The target is glutathione S-transferase from Timema.

Target sequence: MKLNPQHTVPTIDDNGFILSESRAIMGYFVNQYAKDDSLYPKDPKKRAMVDQKLYFDIGTLYQRFLNYFMPIAWKGMKPDAEALEKLEEAVGFLNSYLEGQGWVAGEDISIADYAIAVTMSNIEVREQAD

Starting binder sequence: MITINIPPSAPKNFQKYLSAALKSSKSSFTKRLLKILKKKVKYFEYFLSKSDDVTIEVVDDDDDDDEASVLQAFAILAILADKN

Predicted complex (target, then binder):
Amino acid sequence: MKLNPQHTVPTIDDNGFILSESRAIMGYFVNQYAKDDSLYPKDPKKRAMVDQKLYFDIGTLYQRFLNYFMPIAWKGMKPDAEALEKLEEAVGFLNSYLEGQGWVAGEDISIADYAIAVTMSNIEVREQAD
Amino acid sequence: MITINIPPSAPKNFQKYLSAALKSSKSSFTKRLLKILKKKVKYFEYFLSKSDDVTIEVVDDDDDDDEASVLQAFAILAILADKN
Repeated sequence: MKLNPQHTVPTIDDNGFILSESRAIMGYFVNQYAKDDSLYPKDPKKRAMVDQKLYFDIGTLYQRFLNYFMPIAWKGMKPDAEALEKLEEAVGFLNSYLEGQGWVAGEDISIADYAIAVTMSNIEVREQAD
Repeated sequence: MITINIPPSAPKNFQKYLSAALKSSKSSFTKRLLKILKKKVKYFEYFLSKSDDVTIEVVDDDDDDDEASVLQAFAILAILADKN
């Protein structure tokens, strides 16, 4: 694929501007097309909090979801107790971030909430099937 | 024109998929977001039928976990629909 060398989805082509990575695409769409910056604030401290939670999602929550469920779903392996413990720890971190505020990065909804809720929905669906 | 590549396992009816995901969700946080996504996708399906600005392309690629990517694609689409 000439559009995305990693061949991953989702990928966008915006009039010749090629972009992959769902979390980056979300930020780009807010910056380029949103009527205001509420989902990805330009204020440096607010944006830093959103970025922090986007990296928590891809580096910790989503990664530990894959580490636990991918061997079971794709290779027929037995559940790994250590991987499950690490995934549960990451969910615990998420609960801590939500304590005392409505959204993962602060008082207002952001693209980090979109990314993390998607990861959590994937976890919950597979928990029921498992 | 914005072309968005999605996995072949992505359901053709976004509303039905989001309704099923909402029914299976246990977390209040996840439910809150899925309800927002479901509302936004309703308007997005209408805009797709009326606009040449956005095209959905199904990509048959064996290098990913397609089901994990489906909701990521819907979240992206919901953000785009809300802001136009």

Every structure here is predicted, and every binding outcome is inferred from those structures rather than measured.

## Step 1

Q: What does P7->E do in a binder loop?

A: It is predicted to weaken binding. Proline rests against the target's V9, whereas the variant cannot be placed reliably. Charged, flexible glutamate may suit this nonpolar neighbor poorly. The starting design remains the baseline.

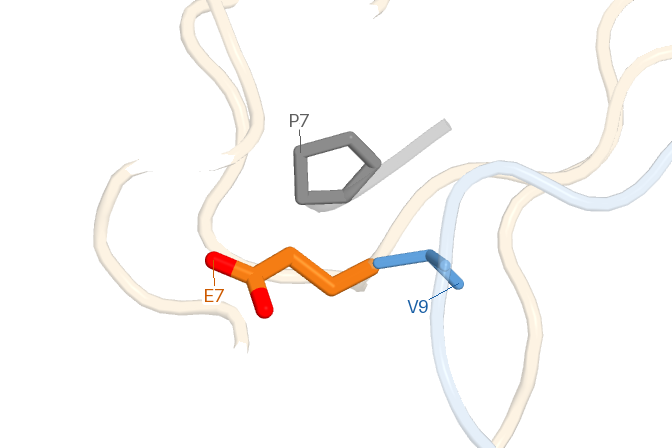
P7->E beside target V9, with the old side chain gray, the new one orange and target residues blue. Throughout, dashed lines are the polar contacts of just the one model drawn; the text follows the consensus of the predictions, so the two can differ.

## Step 2

Q: How does I79->Y fare in the binder's third helix?

A: The predicted effect is negative. Isoleucine nestles among the target's M26, L39 and Y114. With tyrosine the binding mode is uncertain, perhaps because the ring fits this hydrophobic pocket badly. I79 stays.

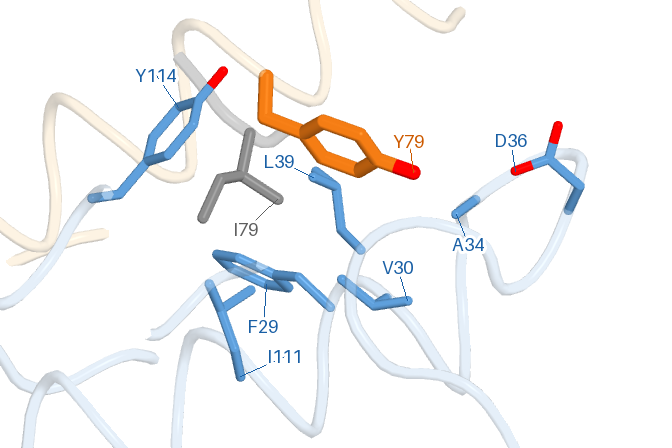
I79->Y near target F29, L39 and Y114.

## Step 3

Q: What follows from combining I4->V, L37->A, D65->R and N84->I in the binder?

A: Binding is predicted to weaken, so the baseline holds. Binder I4 touches the target's I12 and F29, and binder L37 its Y114; the other two contribute little contact. Trimming hydrophobic side chains may cost packing, but no dependable complex emerges and no substitution is isolated.

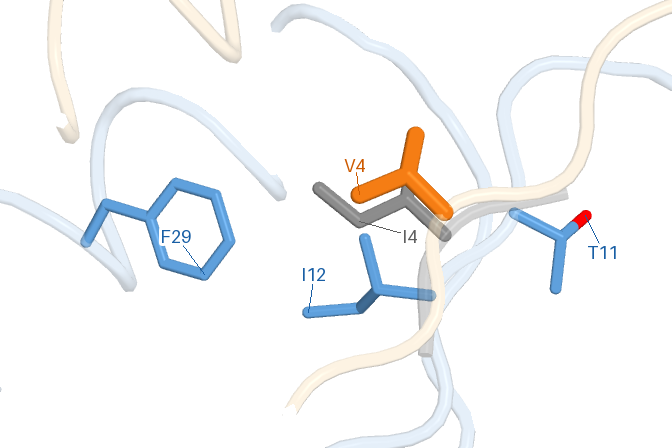
I4->V near target T11, I12 and F29.

## Step 4

Q: What about R32->Y, L33->R, A68->H and S69->L, in the binder's second and third helices?

A: Their predicted effect is negative, and none is kept. Binder R32 hydrogen-bonds to the target's G102 backbone, while binder L33 lies against its I109, D113, Y114 and A117. Burying arginine there could be costly, though the variant's placement is uncertain and any of the four might contribute.

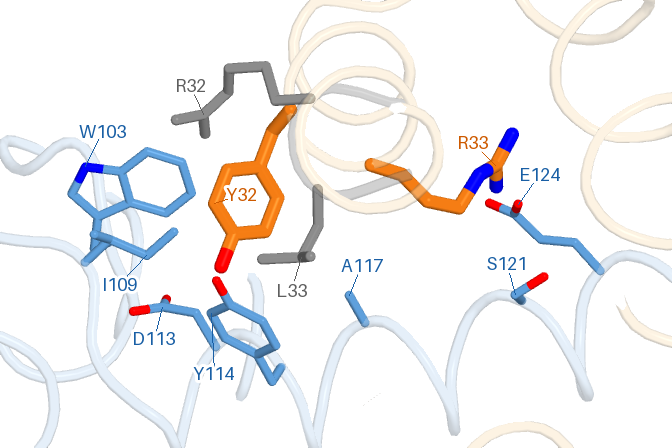
L33->R and R32->Y laid onto the earlier pose, near target W103, D113 and Y114.

## Step 5

Q: How does the binder respond to S27->A, L71->M, A73->M and I76->L?

A: The set is predicted to weaken binding greatly and is dropped. Binder I76 sits among the target's P10, S22, I25, M26 and F29, and binder L71 meets its V118. Reshaping these contacts may disturb the fit, but without a credible complex the cause stays open.

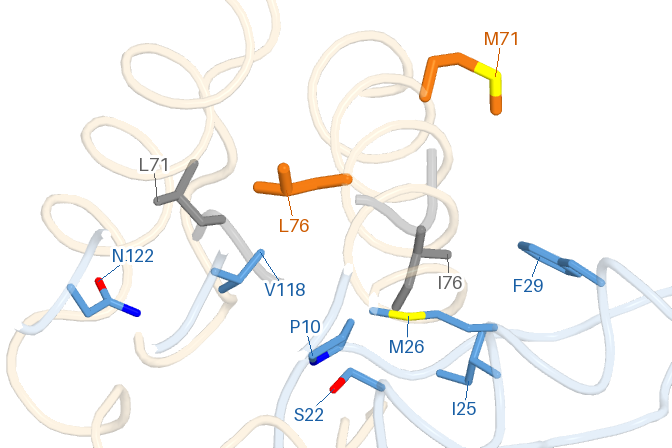
I76->L and L71->M laid onto the earlier pose, near target I25, M26 and V118.

## Step 6

Q: And the binder substitutions K26->R, F29->I, A68->L and I76->L?

A: The predicted effect is negative, leaving the baseline in place. The binder's F29 spreads across a target patch including L98, W103 and I116, which isoleucine may cover less well. The variant's position is unresolved, and I76->L again has company, so its own effect is unknown.

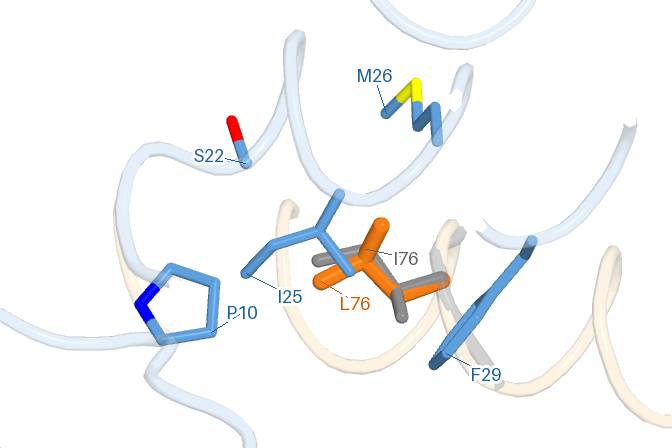
I76->L among target P10, S22, I25, M26 and F29.

## Step 7

Q: What happens with M1->K, I2->L and N5->K near the binder's N-terminus, plus D65->N in a loop?

A: Together they are predicted to strengthen binding, and all four enter the baseline. Binder K1 and K5 preserve backbone hydrogen bonds to the target's N15 and T11, with K5 also leaning on T11. Binder L2 exchanges the target's Y33 for I12. Binder N65 settles against target M70 and W74, where aspartate only grazed W74. The added packing may help, though credit cannot be divided.

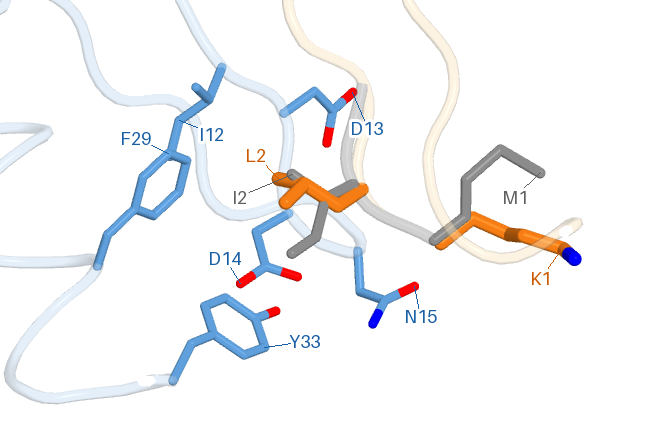
I2->L and M1->K near target I12, N15, F29 and Y33.

## Step 8

Q: What does I76->F do in the binder's third helix?

A: Predicted binding is essentially unchanged. Phenylalanine touches the same target residues as isoleucine, suggesting that this pocket has room for a ring. Contacts elsewhere are both gained and lost, and the baseline keeps I76.

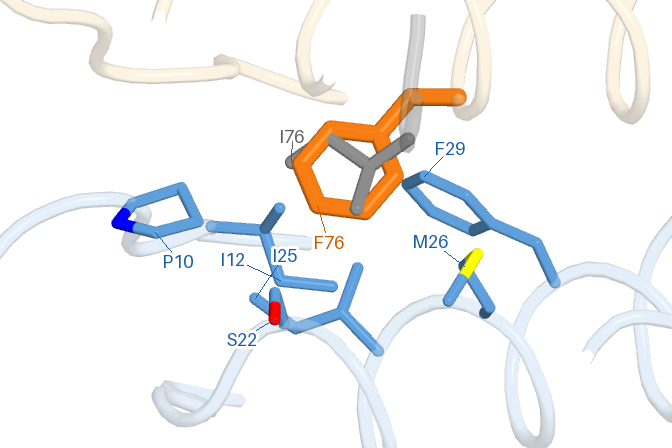
I76->F among target P10, I25, M26 and F29.

## Step 9

Q: How do L71->M and L80->V fare in that same helix?

A: The pair is predicted to weaken binding and is set aside. Binder M71 keeps the target's V118 but loses S121, and the shorter V80 keeps the target's F29 but loses Y33. Thinner packing at either site could explain the result.

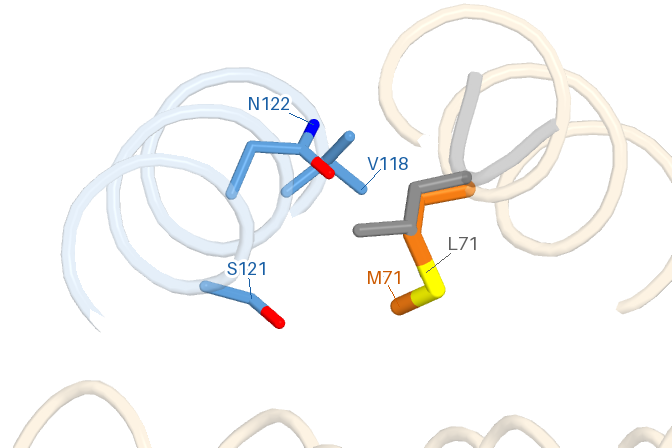
L71->M near target V118, S121 and N122.

## Step 10

Q: What comes of T3->N, S24->T, S25->K and D61->N in the binder?

A: The predicted effect is strongly negative, so the baseline stands. Binder S24 and S25 hydrogen-bond to the target's Q128 and E124, respectively. Larger side chains might disrupt this arrangement, but the variant has no trustworthy placement to confirm it.

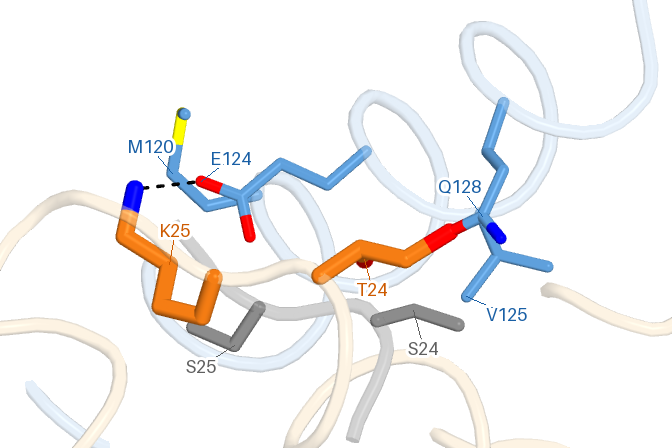
S24->T and S25->K near target E124, V125 and Q128.

## Step 11

Q: Suppose the binder takes K1->N, P7->K, S24->T and F29->L?

A: Predicted binding weakens sharply, and none carries forward. The binder gives up the proline beside target V9 and the aromatic ring against target W103, and its docking becomes uncertain. Either loss could matter, as could S24->T, shared with the previous step.

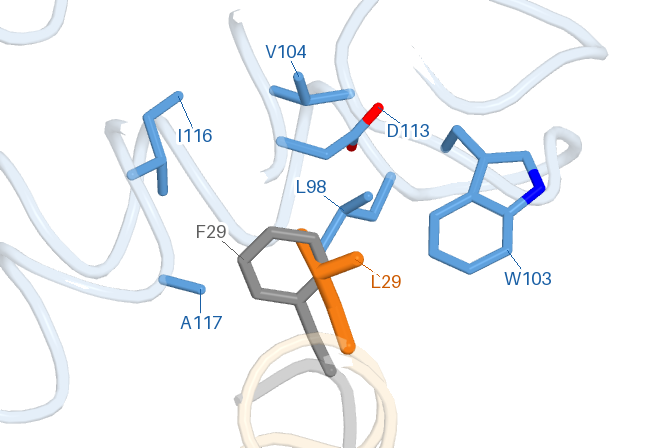
Binder F29->L near target L98, W103 and I116.

## Step 12

Q: What does T30->R do in the binder's second helix?

A: Its predicted effect is negative. Threonine sits against the target's S121, while the arginine variant finds no convincing position. A long side chain may crowd the target helix. T30 stays.

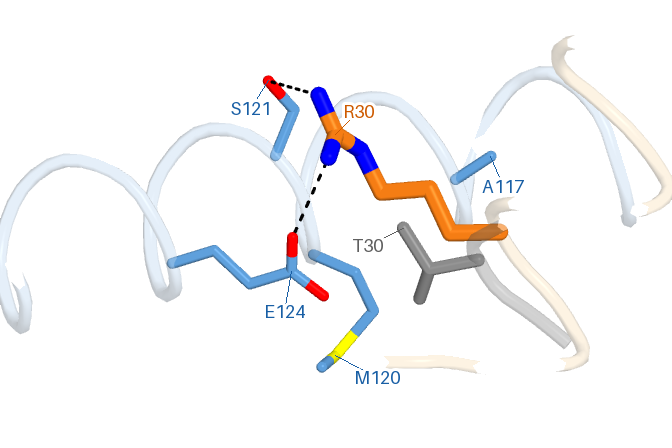
T30->R near target M120, S121 and E124.

## Step 13

Q: And T30->L at the same position?

A: This is predicted to weaken binding too, and is discarded. Leucine reaches the target's A117, M120 and E124 instead of S121, but binder L33 loses target I109 and binder L34 loses target S121. Both replacements suggest that a small residue fits best here.

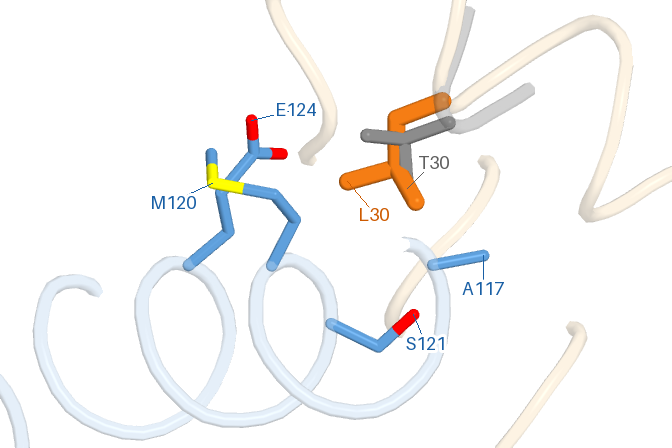
T30->L near target A117, M120 and E124.

## Step 14

Q: What about D64->E in a binder loop, with E67->L in the third helix?

A: The predicted effect is positive, and both join the baseline. Binder E64 hydrogen-bonds to the target's W74, which aspartate simply rested against. Binder L67 trades a salt bridge with target R126 for packing against its N122 and V125. Longer reach, nonpolar contact or both may outweigh the lost charge pair.

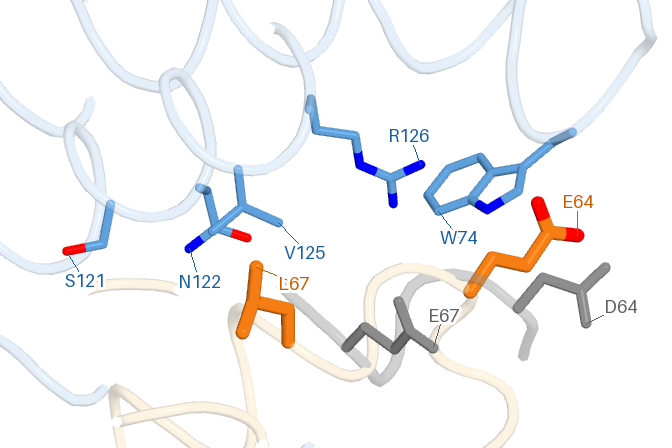
E67->L and D64->E near target W74, N122, V125 and R126.

## Step 15

Q: How does S69->Y fare in the binder's third helix?

A: Binding is predicted to weaken, so S69 remains. Serine only brushes the target's V9 and P10. Tyrosine engages V9, but binder L2, S24 and L67 lose the target's Y33, E124 and N122, respectively. The ring may nudge the binder out of position.

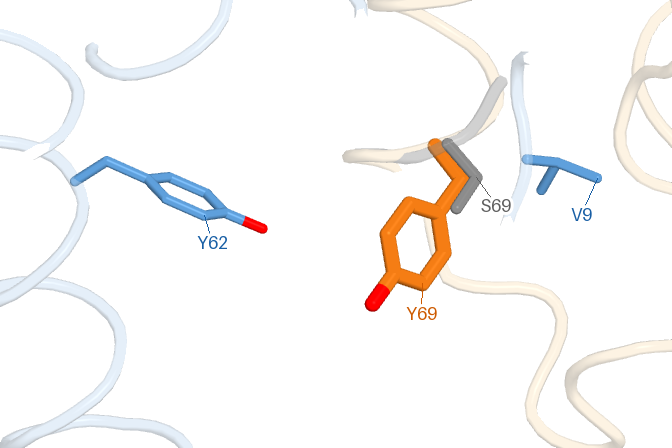
S69->Y near target V9 and Y62.

## Step 16

Q: What does I79->M do further along that helix?

A: The predicted effect is strongly negative, and I79 is retained. Methionine keeps the target's M26 and Y114 but exchanges L39 for I111. Binder L2 and L80 also lose target Y33, and binder I4 loses target F29. Taken with the tyrosine result, this suggests a pocket suited to isoleucine's compact, branched shape.

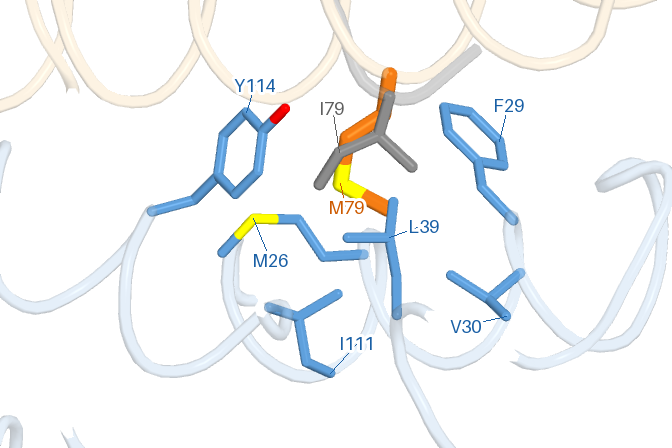
I79->M near target M26, L39, I111 and Y114.

## Step 17

Q: What follows from A68->N in the binder's third helix?

A: It is predicted to strengthen binding greatly and joins the baseline. Alanine offers a backbone hydrogen bond to the target's N122. Asparagine both touches and hydrogen-bonds to the target's Y62 and N122, and binder Q72 gains a hydrogen bond to target S22. A small amide, able to donate and accept hydrogen bonds, seems well matched to these polar neighbors.

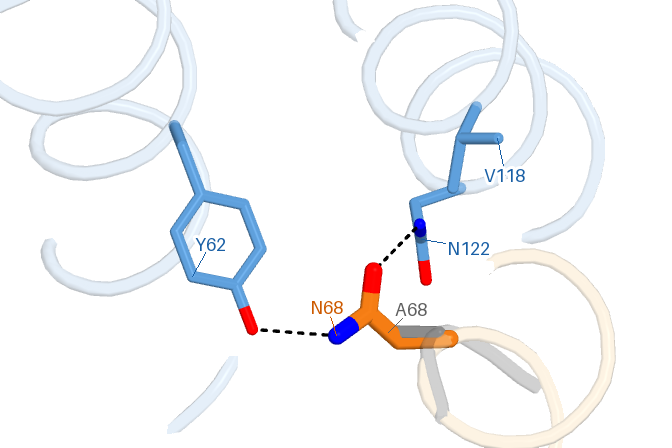
A68->N near target Y62, V118 and N122.

## What the predictions favor

The best design carries M1->K, I2->L, N5->K, D64->E, D65->N, E67->L and A68->N. It has a confidently modelled interface and far stronger predicted binding than the start.

Final binder sequence: KLTIKIPPSAPKNFQKYLSAALKSSKSSFTKRLLKILKKKVKYFEYFLSKSDDVTIEVVDDDDENDLNSVLQAFAILAILADKN

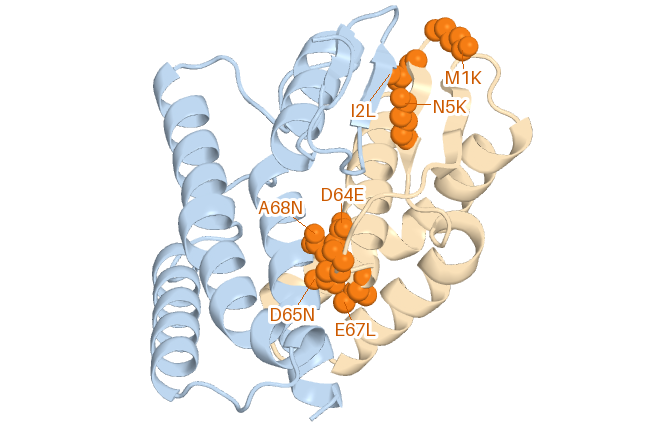
The final complex, with the target pale blue, the binder pale orange and side chains that differ from the start as orange spheres.

The predictions favor a binder whose first strand pairs with the target's T11 and D13 through backbone hydrogen bonds, with hydrophobic L2 and I4 covering target I12 and F29. The binder's aromatic F29 and aliphatic L33 meet the target's W103 and Y114 region. In its third helix, I79 is the preferred shape beside target M26 and L39, while position 76 accepts isoleucine or phenylalanine.

Polar partners matter as well. Binder residues 25 to 27 hydrogen-bond to target E124, and asparagine at binder position 68, facing target Y62 and N122, gives the clearest single predicted gain. Binder E64, N65 and L67 cover the target's W74, R126 and V125, though each is supported only in combination.

The predictions argue against glutamate at binder position 7, long or bulky side chains at 30, tyrosine at 69, and tyrosine or methionine at 79.